The starting design is a 74-residue minibinder that lays its first strand along a strand of the target, an alphaproteobacterial peptidase S26 domain-containing protein. Its helix rests alongside, and a long loop reaches a patch of aromatic and charged target residues.

Target: MAEGRAVERTDSKRLSLAQKLAAIAALSALAMGFSALARWSGTHALMINASDSLPNWAFLVESGSFPKRGDYVIFHPGHDRMTAKYFGNNPPPFAKIAVGLPGDVVTRRGADVLVNGQRIASLKPATKRGDPLEEGPLGIVPKGCIFAATPHMDGFDSRYAHIGFVCRDRLVGTGRAIL

Starting design: MSEEEEFEEVVEEAVEEAKKLAKKKKKEKGNAKIGVQIFIEPVPGGYDVTVSAGEVDVDFDEPKGETKKYWRPR

Predicted starting complex, target first:
């Protein structure tokens, strides 16, 4: 019982050391990101999003930049009635992934949404409250617009008409994940 | 105060506001999973700060909740 086994001592030291290392790593990463961007005149923003829609929860945002394929994109969800009902009148921007760029082709196969033939999202026909969810735009992504989405099945993004293509008027910028 | 110290202060204030809002929502919603969003954007004369907290995983992965917006001067 009081065997002094490596497991017991190891667990105690590892938890304390691991907690200190995680805290230092998180603070260092955050500090490095802020310092680098703060020196660039304040054209950058910080977003913290503690939700399940993306694997990362903290982003440094380069305002006004247009995303490349696979970039994190930050955008205003707009003023659609569905958006206001579910997220309020002035929700924070959403963070999603630029999965469709200008010239890409968005198609639908059943409930699946595809970009250039690759499945990227699934549609729900309605919310749990019974509000219909309208299918988003299909066809060629227009110039100056993107198709923003995540793989999360409950994602609210370009897969629905309520968000649609995200164009420059709603684009905040591109995000770099920092945590 | 340097811009870095000023920005850190704005972040700390925003985090404190987010904690208050999340605690309020947790009290109102009991067993619900509460999500938090913070958005800080530098603007002329200060920062625009948006804080949101609310239920997640009801219909969508984004928080369904209460938002507080304010301008924080330098």
């Amino acid at each position: 019982m009081a065997e002094g086994r490596a497991v017991e001592r190891t667990d105690s030291k590892r938890l304390s050391l691991a907690q200190k290392l995680a805290a230092i790593a998180a603070l260092s990463a955050l500090a490095m990101g802020f310092s680098a961007l703060a020196r660039w005149s304040g054209t950058h923003a910080l977003m913290i999003n503690a939700s399940d829609s993306l694997p990362n929860w903290a982003f440094l945002v380069e305002s006004g930049s247009f995303p490349k394929r696979g970039d994190y994109v930050i955008f205003h969800p707009g003023h659609d009635r569905m958006t206001a009902k579910y997220f309020g009148n002035n929700p924070p921007p959403f963070a999603k992934i630029a999965v469709g760029l200008p010239g890409d082709v968005v198609t639908r196969r059943g409930a699946d949404v595809l970009v250039n033939g690759q499945r990227i999202a699934s549609l729900k026909p309605a919310t749990k409250r019974g509000d219909p969810l309208e299918e988003g735009p299909l066809g060629i992504v227009p110039k100056g617009c993107i198709f923003a989405a995540t793989p999360h099945m409950d994602g609210f993004d370009s897969r629905y008409a309520h968000i649609g293509f995200v164009c420059r008027d709603r684009l905040v910028g591109t995000g770099r994940a920092i945590l | 105060m340097s811009e870095e110290e000023e920005f850190e202060e704005v972040v700390e204030e925003a985090v404190e506001e987010a904690k208050k809002l999340a605690k309020k929502k947790k009290k109102e919603k009991g067993n619900a999973k509460i999500g938090v969003q913070i958005f800080i954007e530098p603007v002329p004369g200060g920062y625009d700060v948006t804080v949101s907290a609310g239920e997640v995983d009801v219909d969508f992965d984004e928080p369904k909740g209460e938002t507080k917006k304010y301008w924080r001067p330098r």

All structures are modeled, and the effects on binding are estimates that no experiment has tested. Each variant is built on and compared with the template, the best design so far. Mutations always refer to the binder.

Q: What does E3→M/Q37→L/K69→H do? E3 grazes target A38, while Q37 and K69 meet target P92 and N90.

A: Predicted affinity is about unchanged. The binder shifts, bringing L37 against target W57 and F59 but losing backbone hydrogen bonds to target I48 and A50. New hydrophobic contact may offset the lost strand pairing.

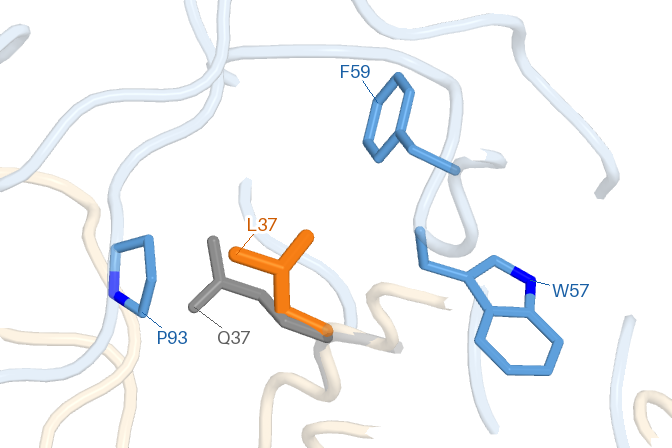
Q37→L near target W57, F59 and P93, with the old binder overlaid on the new pose (old side chain gray, new orange, target blue). These views use one predicted model apiece and draw its polar contacts as dashes; the text goes by what most predictions agree on, which may be fewer bonds.

Q: What about I40→L, at a strand residue whose backbone bonds to target L46?

A: Predicted affinity falls, and the binder cannot be placed reliably. Isoleucine's β-branched shape favors strands, so leucine may support the pairing less well.

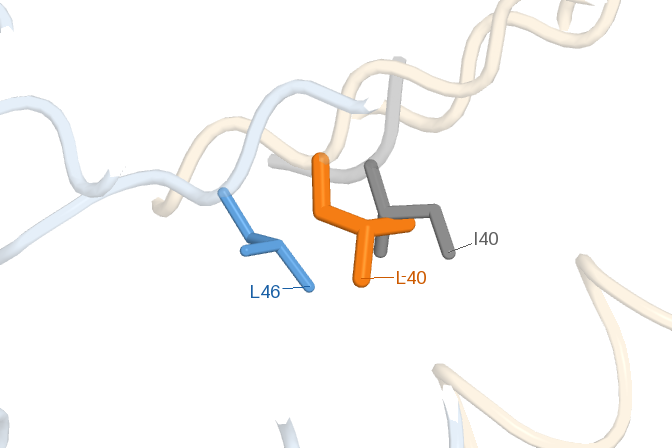
I40→L beside target L46.

Q: How does G35→L/P42→L/F60→R fare? G35 skims target A50, P42 touches target A45, and the loop's F60 nestles among target Y86, F87, T127, L133 and F156.

A: It brings a predicted loss, with no dependable pose. Arginine probably suits that largely hydrophobic patch poorly, though either strand mutation could contribute.

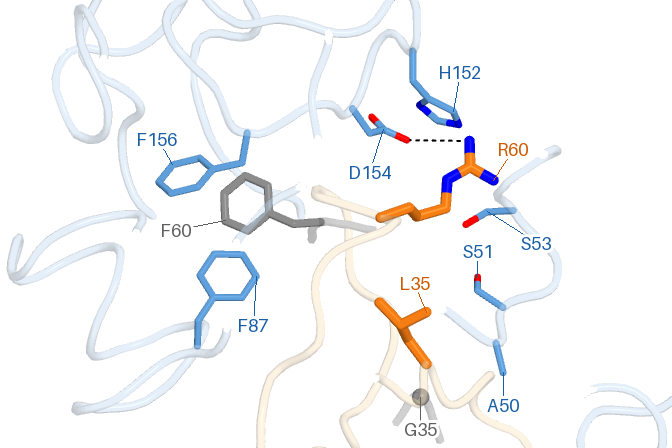
F60→R and G35→L, with target A50, F87 and F156.

Q: What follows from V36→Y, where the binder's strand pairs with target A50?

A: Predicted affinity rises, and this variant becomes the template. Y36 keeps the backbone bond and also rests against target A50, which may explain the gain.

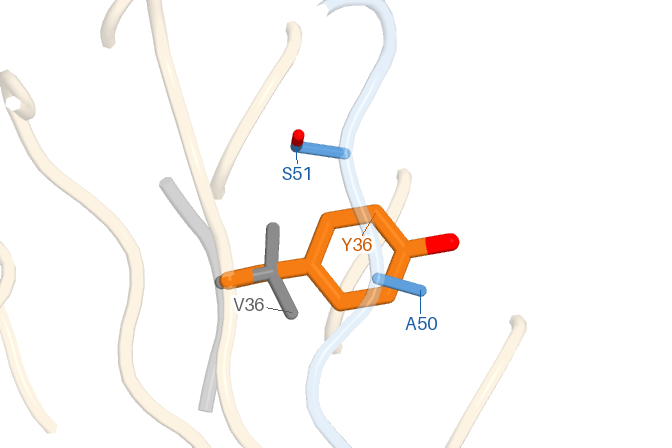
V36→Y beside target A50 and S51.

Q: And E4→K/P63→I/T67→V? In this template E4 has no steady partner, P63 grazes target F87, and T67 skims target F87 and N90 through P92.

A: Predicted affinity falls sharply. The new side chains make only glancing contacts, while binder D61 loses its salt bridge to target K96 and its backbone bond to target D154. The loop may have changed shape.

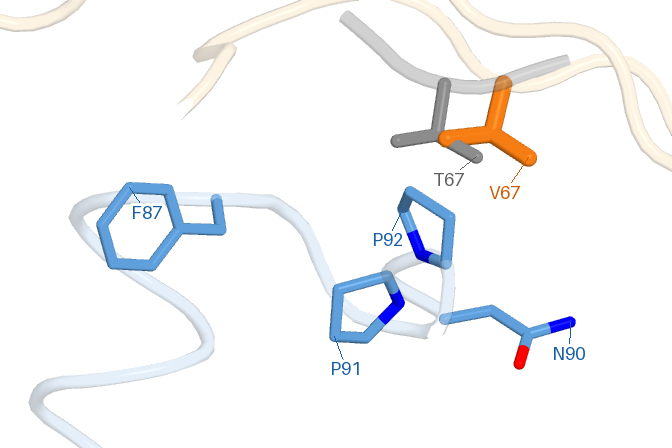
T67→V near target F87, N90, P91 and P92.

Q: What happens with E8→L/I38→R/F39→D? E8 lacks a steady contact, I38 pairs with target I48, and F39 lies against target A45, M47 and P93.

A: The predicted loss is large, and no reliable pose emerges. Placing two charges against a nonpolar stretch of the target is the likely cause.

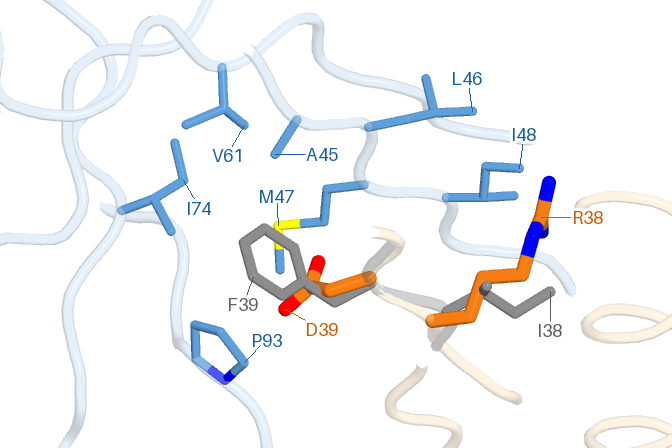
F39→D and I38→R overlaid on the earlier pose, with target A45, M47, I48 and P93.

Q: What does F7→Y/T50→S/E62→F change? F7 touches target L46, T50 touches target P92, and E62 contacts target F87 and F94 while forming a salt bridge with K96.

A: Predicted affinity decreases. Y7 adds target F34, S50 only brushes target P93, and F62 meets target F87 and P92 without the salt bridge. No single mutation can be blamed.

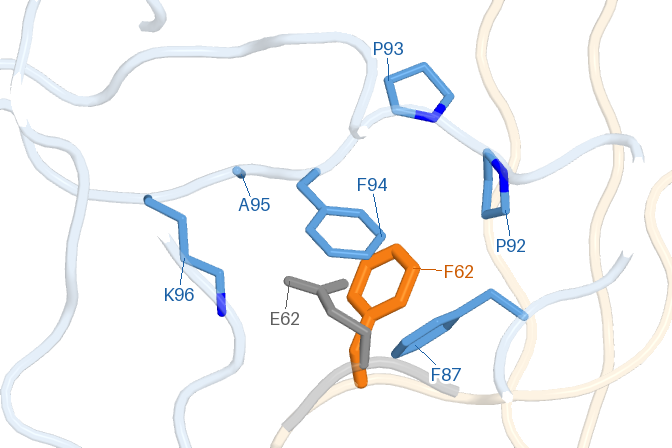
E62→F among target F87, P92, F94 and K96.

Q: How about E4→D/F7→E/F39→Y? E4 has no regular partner, F7 meets target L46, and F39 meets target A45, M47 and P93.

A: The result is a predicted loss. Y39 keeps the same neighbors, but E7 loses touch with the target, suggesting that the helix misses its aromatic contact.

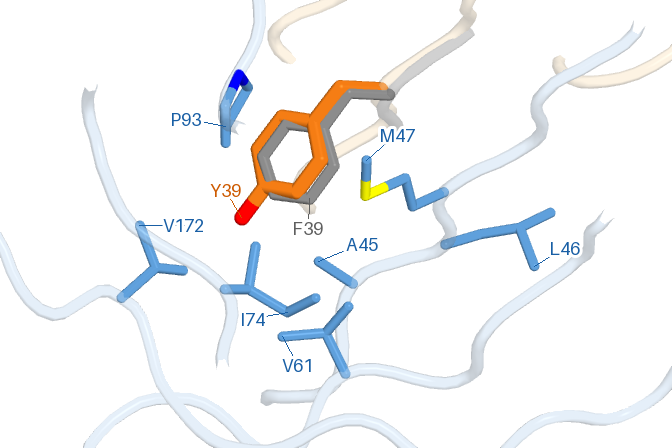
F39→Y against target A45, M47, I74 and P93.

Q: What comes of P63→V alone, at the loop proline that grazes target F87?

A: Predicted affinity drops steeply. Valine grazes the same residue, yet binder D61 again loses its bonds to target K96 and D154. Both replacements of P63 share this pattern, so its rigid ring probably holds the loop in shape.

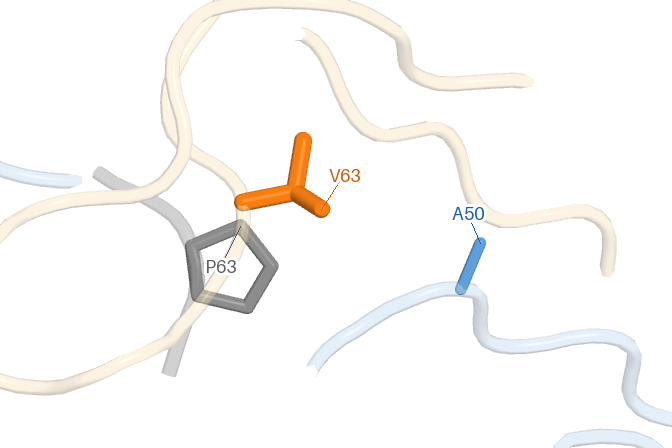
P63→V, shown with target A50.

Q: What is the effect of E8→A/K64→Y? E8 makes no lasting contact, and K64 leans on target Y86, near the like charge of target R129.

A: Predicted affinity holds about level. A8 stays clear and Y64 still meets target Y86, so removing the repulsion appears insufficient here.

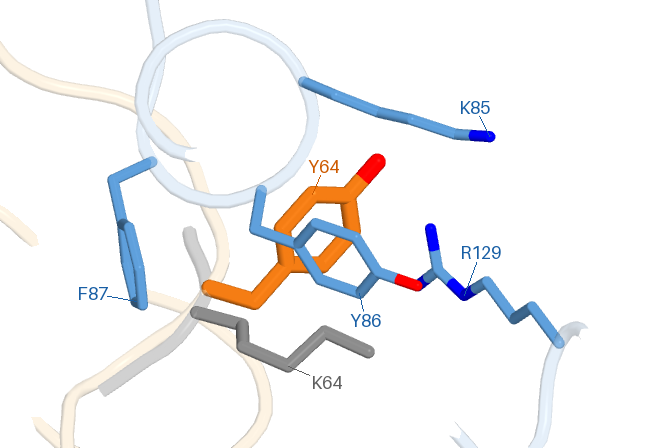
K64→Y near target Y86, F87 and R129.

Q: Where does E3→I/S52→T/F60→Y lead? E3 has no steady partner, S52 touches target P92, and F60 occupies the patch around target Y86, F87 and F156.

A: Predicted affinity falls. T52 keeps its contact, but Y60 leaves the patch and only brushes target D154. The added hydroxyl may be hard to bury there.

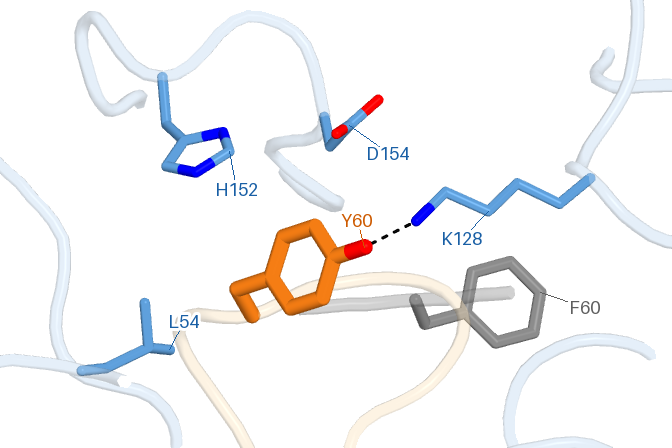
F60→Y near target L54, K128, H152 and D154, with the old binder overlaid on the new pose.

Q: What about D59→N/D61→E/G65→L, all in the loop? D59 bonds to target K124 and K128, D61 to target K96, D154 and F156, and G65 skims target Y86 and F87.

A: A large predicted loss follows. N59 and E61 retain most of those bonds, and L65 reaches target P92, so the contacts do not explain it. Losing glycine's backbone freedom is one possibility.

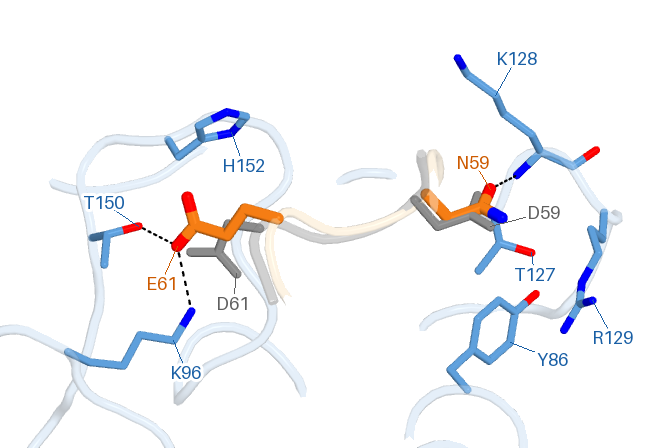
D61→E and D59→N among target K96, T127, K128 and T150.

Q: How does E41→Q/E62→P/K64→P turn out? E41 touches target A45, E62 contacts target F87, F94 and K96, and K64 sits by target Y86 and R129.

A: Predicted affinity increases, and all three mutations enter the template. Q41 keeps its contact, P62 stays against target F87 and F94 without the salt bridge, and P64 meets target Y86 and F87. Binder D59 gains a salt bridge to target R129. The prolines may stiffen the loop while offering nonpolar faces to the aromatic rings, though their effect is not isolated.

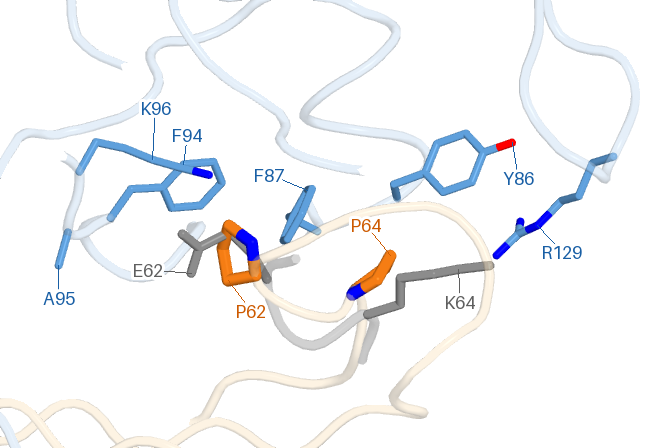
E62→P and K64→P beside target Y86, F87, F94 and K96.

Q: What does E3→D/F7→Y do in the helix? E3 lacks a regular contact, and F7 now lies against target S28, M32 and L46.

A: Predicted affinity barely moves. Y7 keeps those neighbors and adds target A29, so either ring seems acceptable.

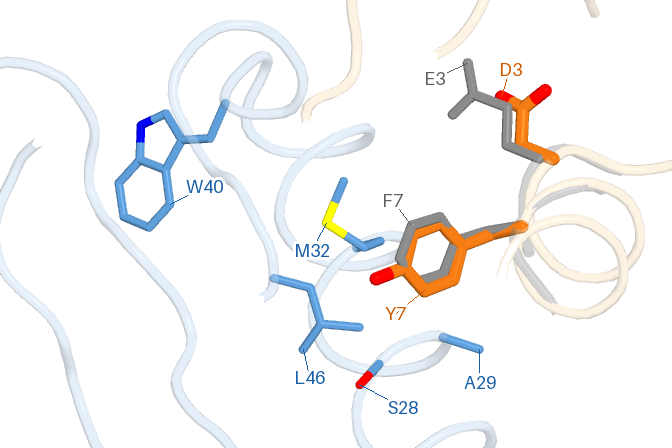
F7→Y and E3→D, with target S28, A29, M32 and L46.

Q: And P62→E/P64→L, at the prolines facing target Y86, F87 and F94?

A: Predicted affinity decreases. The aromatic contacts persist and E62 regains its salt bridge to target K96, but binder D61 rearranges its hydrogen bonds. Loop shape plausibly matters more than that charge pair.

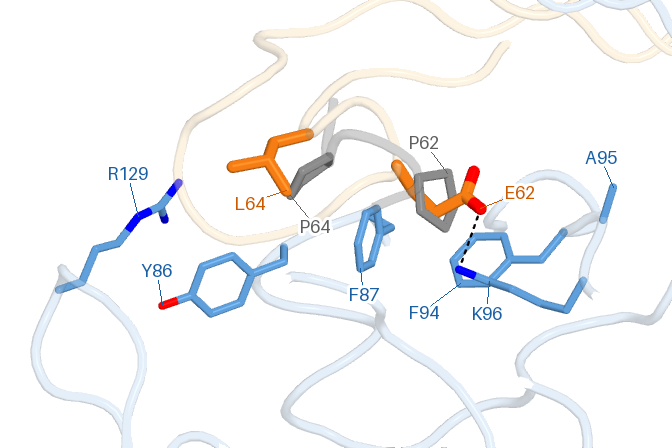
P62→E and P64→L beside target Y86, F87, F94 and K96.

Q: What happens with E8→L/Y36→A? E8 now touches target A29, and Y36 rests on and pairs with target A50.

A: There is a predicted gain, and both mutations are kept. L8 only grazes target A29, while A36 retains the backbone bond and meets target L21. Binder V11 and K19 gain contacts with target A25 and A18. Tyrosine had improved on valine, so smaller is not simply better, but this combination may let the helices settle together.

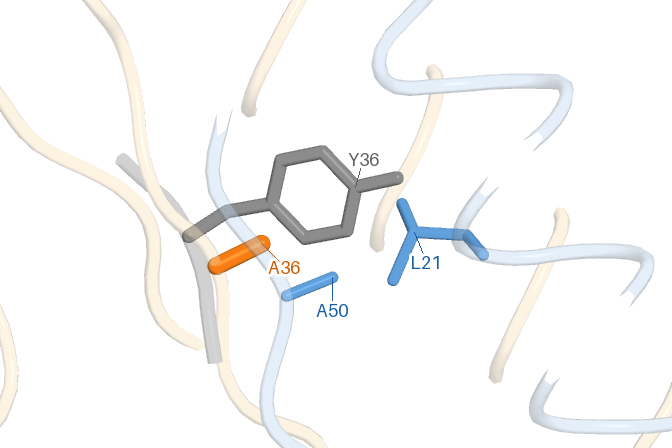
Y36→A with target L21 and A50.

That variant is the best overall, carrying E8→L/Y36→A on top of the earlier gains. It differs from the start by E8→L/V36→A/E41→Q/E62→P/K64→P, with a large predicted gain in affinity and a confidently modeled interface.

Final design: MSEEEEFLEVVEEAVEEAKKLAKKKKKEKGNAKIGAQIFIQPVPGGYDVTVSAGEVDVDFDPPPGETKKYWRPR

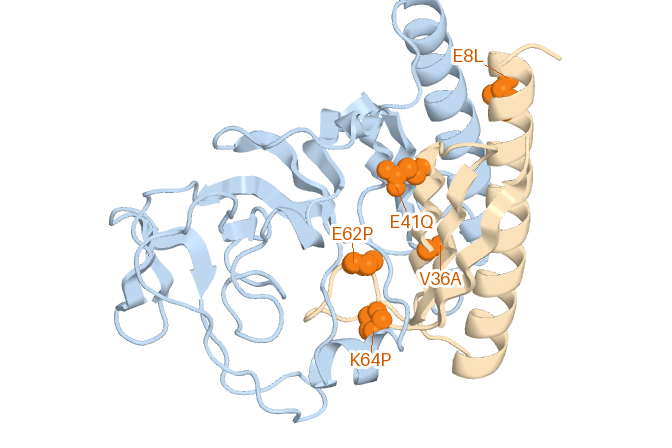
The final complex, with the target pale blue, the binder pale orange and side chains that differ from the start as orange spheres.

The predictions favor a binder strand whose positions 34, 36, 38 and 40 pair with the backbone of target D52, A50, I48 and L46. Isoleucines at 38 and 40 and phenylalanine at 39 suit this nonpolar stretch, as does alanine at 36 when accompanied by L8. On the helix, they favor an aromatic ring at 7, facing target M32 and L46.

In the binder's loop, they favor phenylalanine at 60 and prolines at 62 through 64, around target Y86, F87 and F94, with D59, D61 and G65 retained. They argue against replacing P63 or putting leucine at 40 and, less certainly because other mutations came along, against charges at 7, 38, 39 or 60 and tyrosine at 60.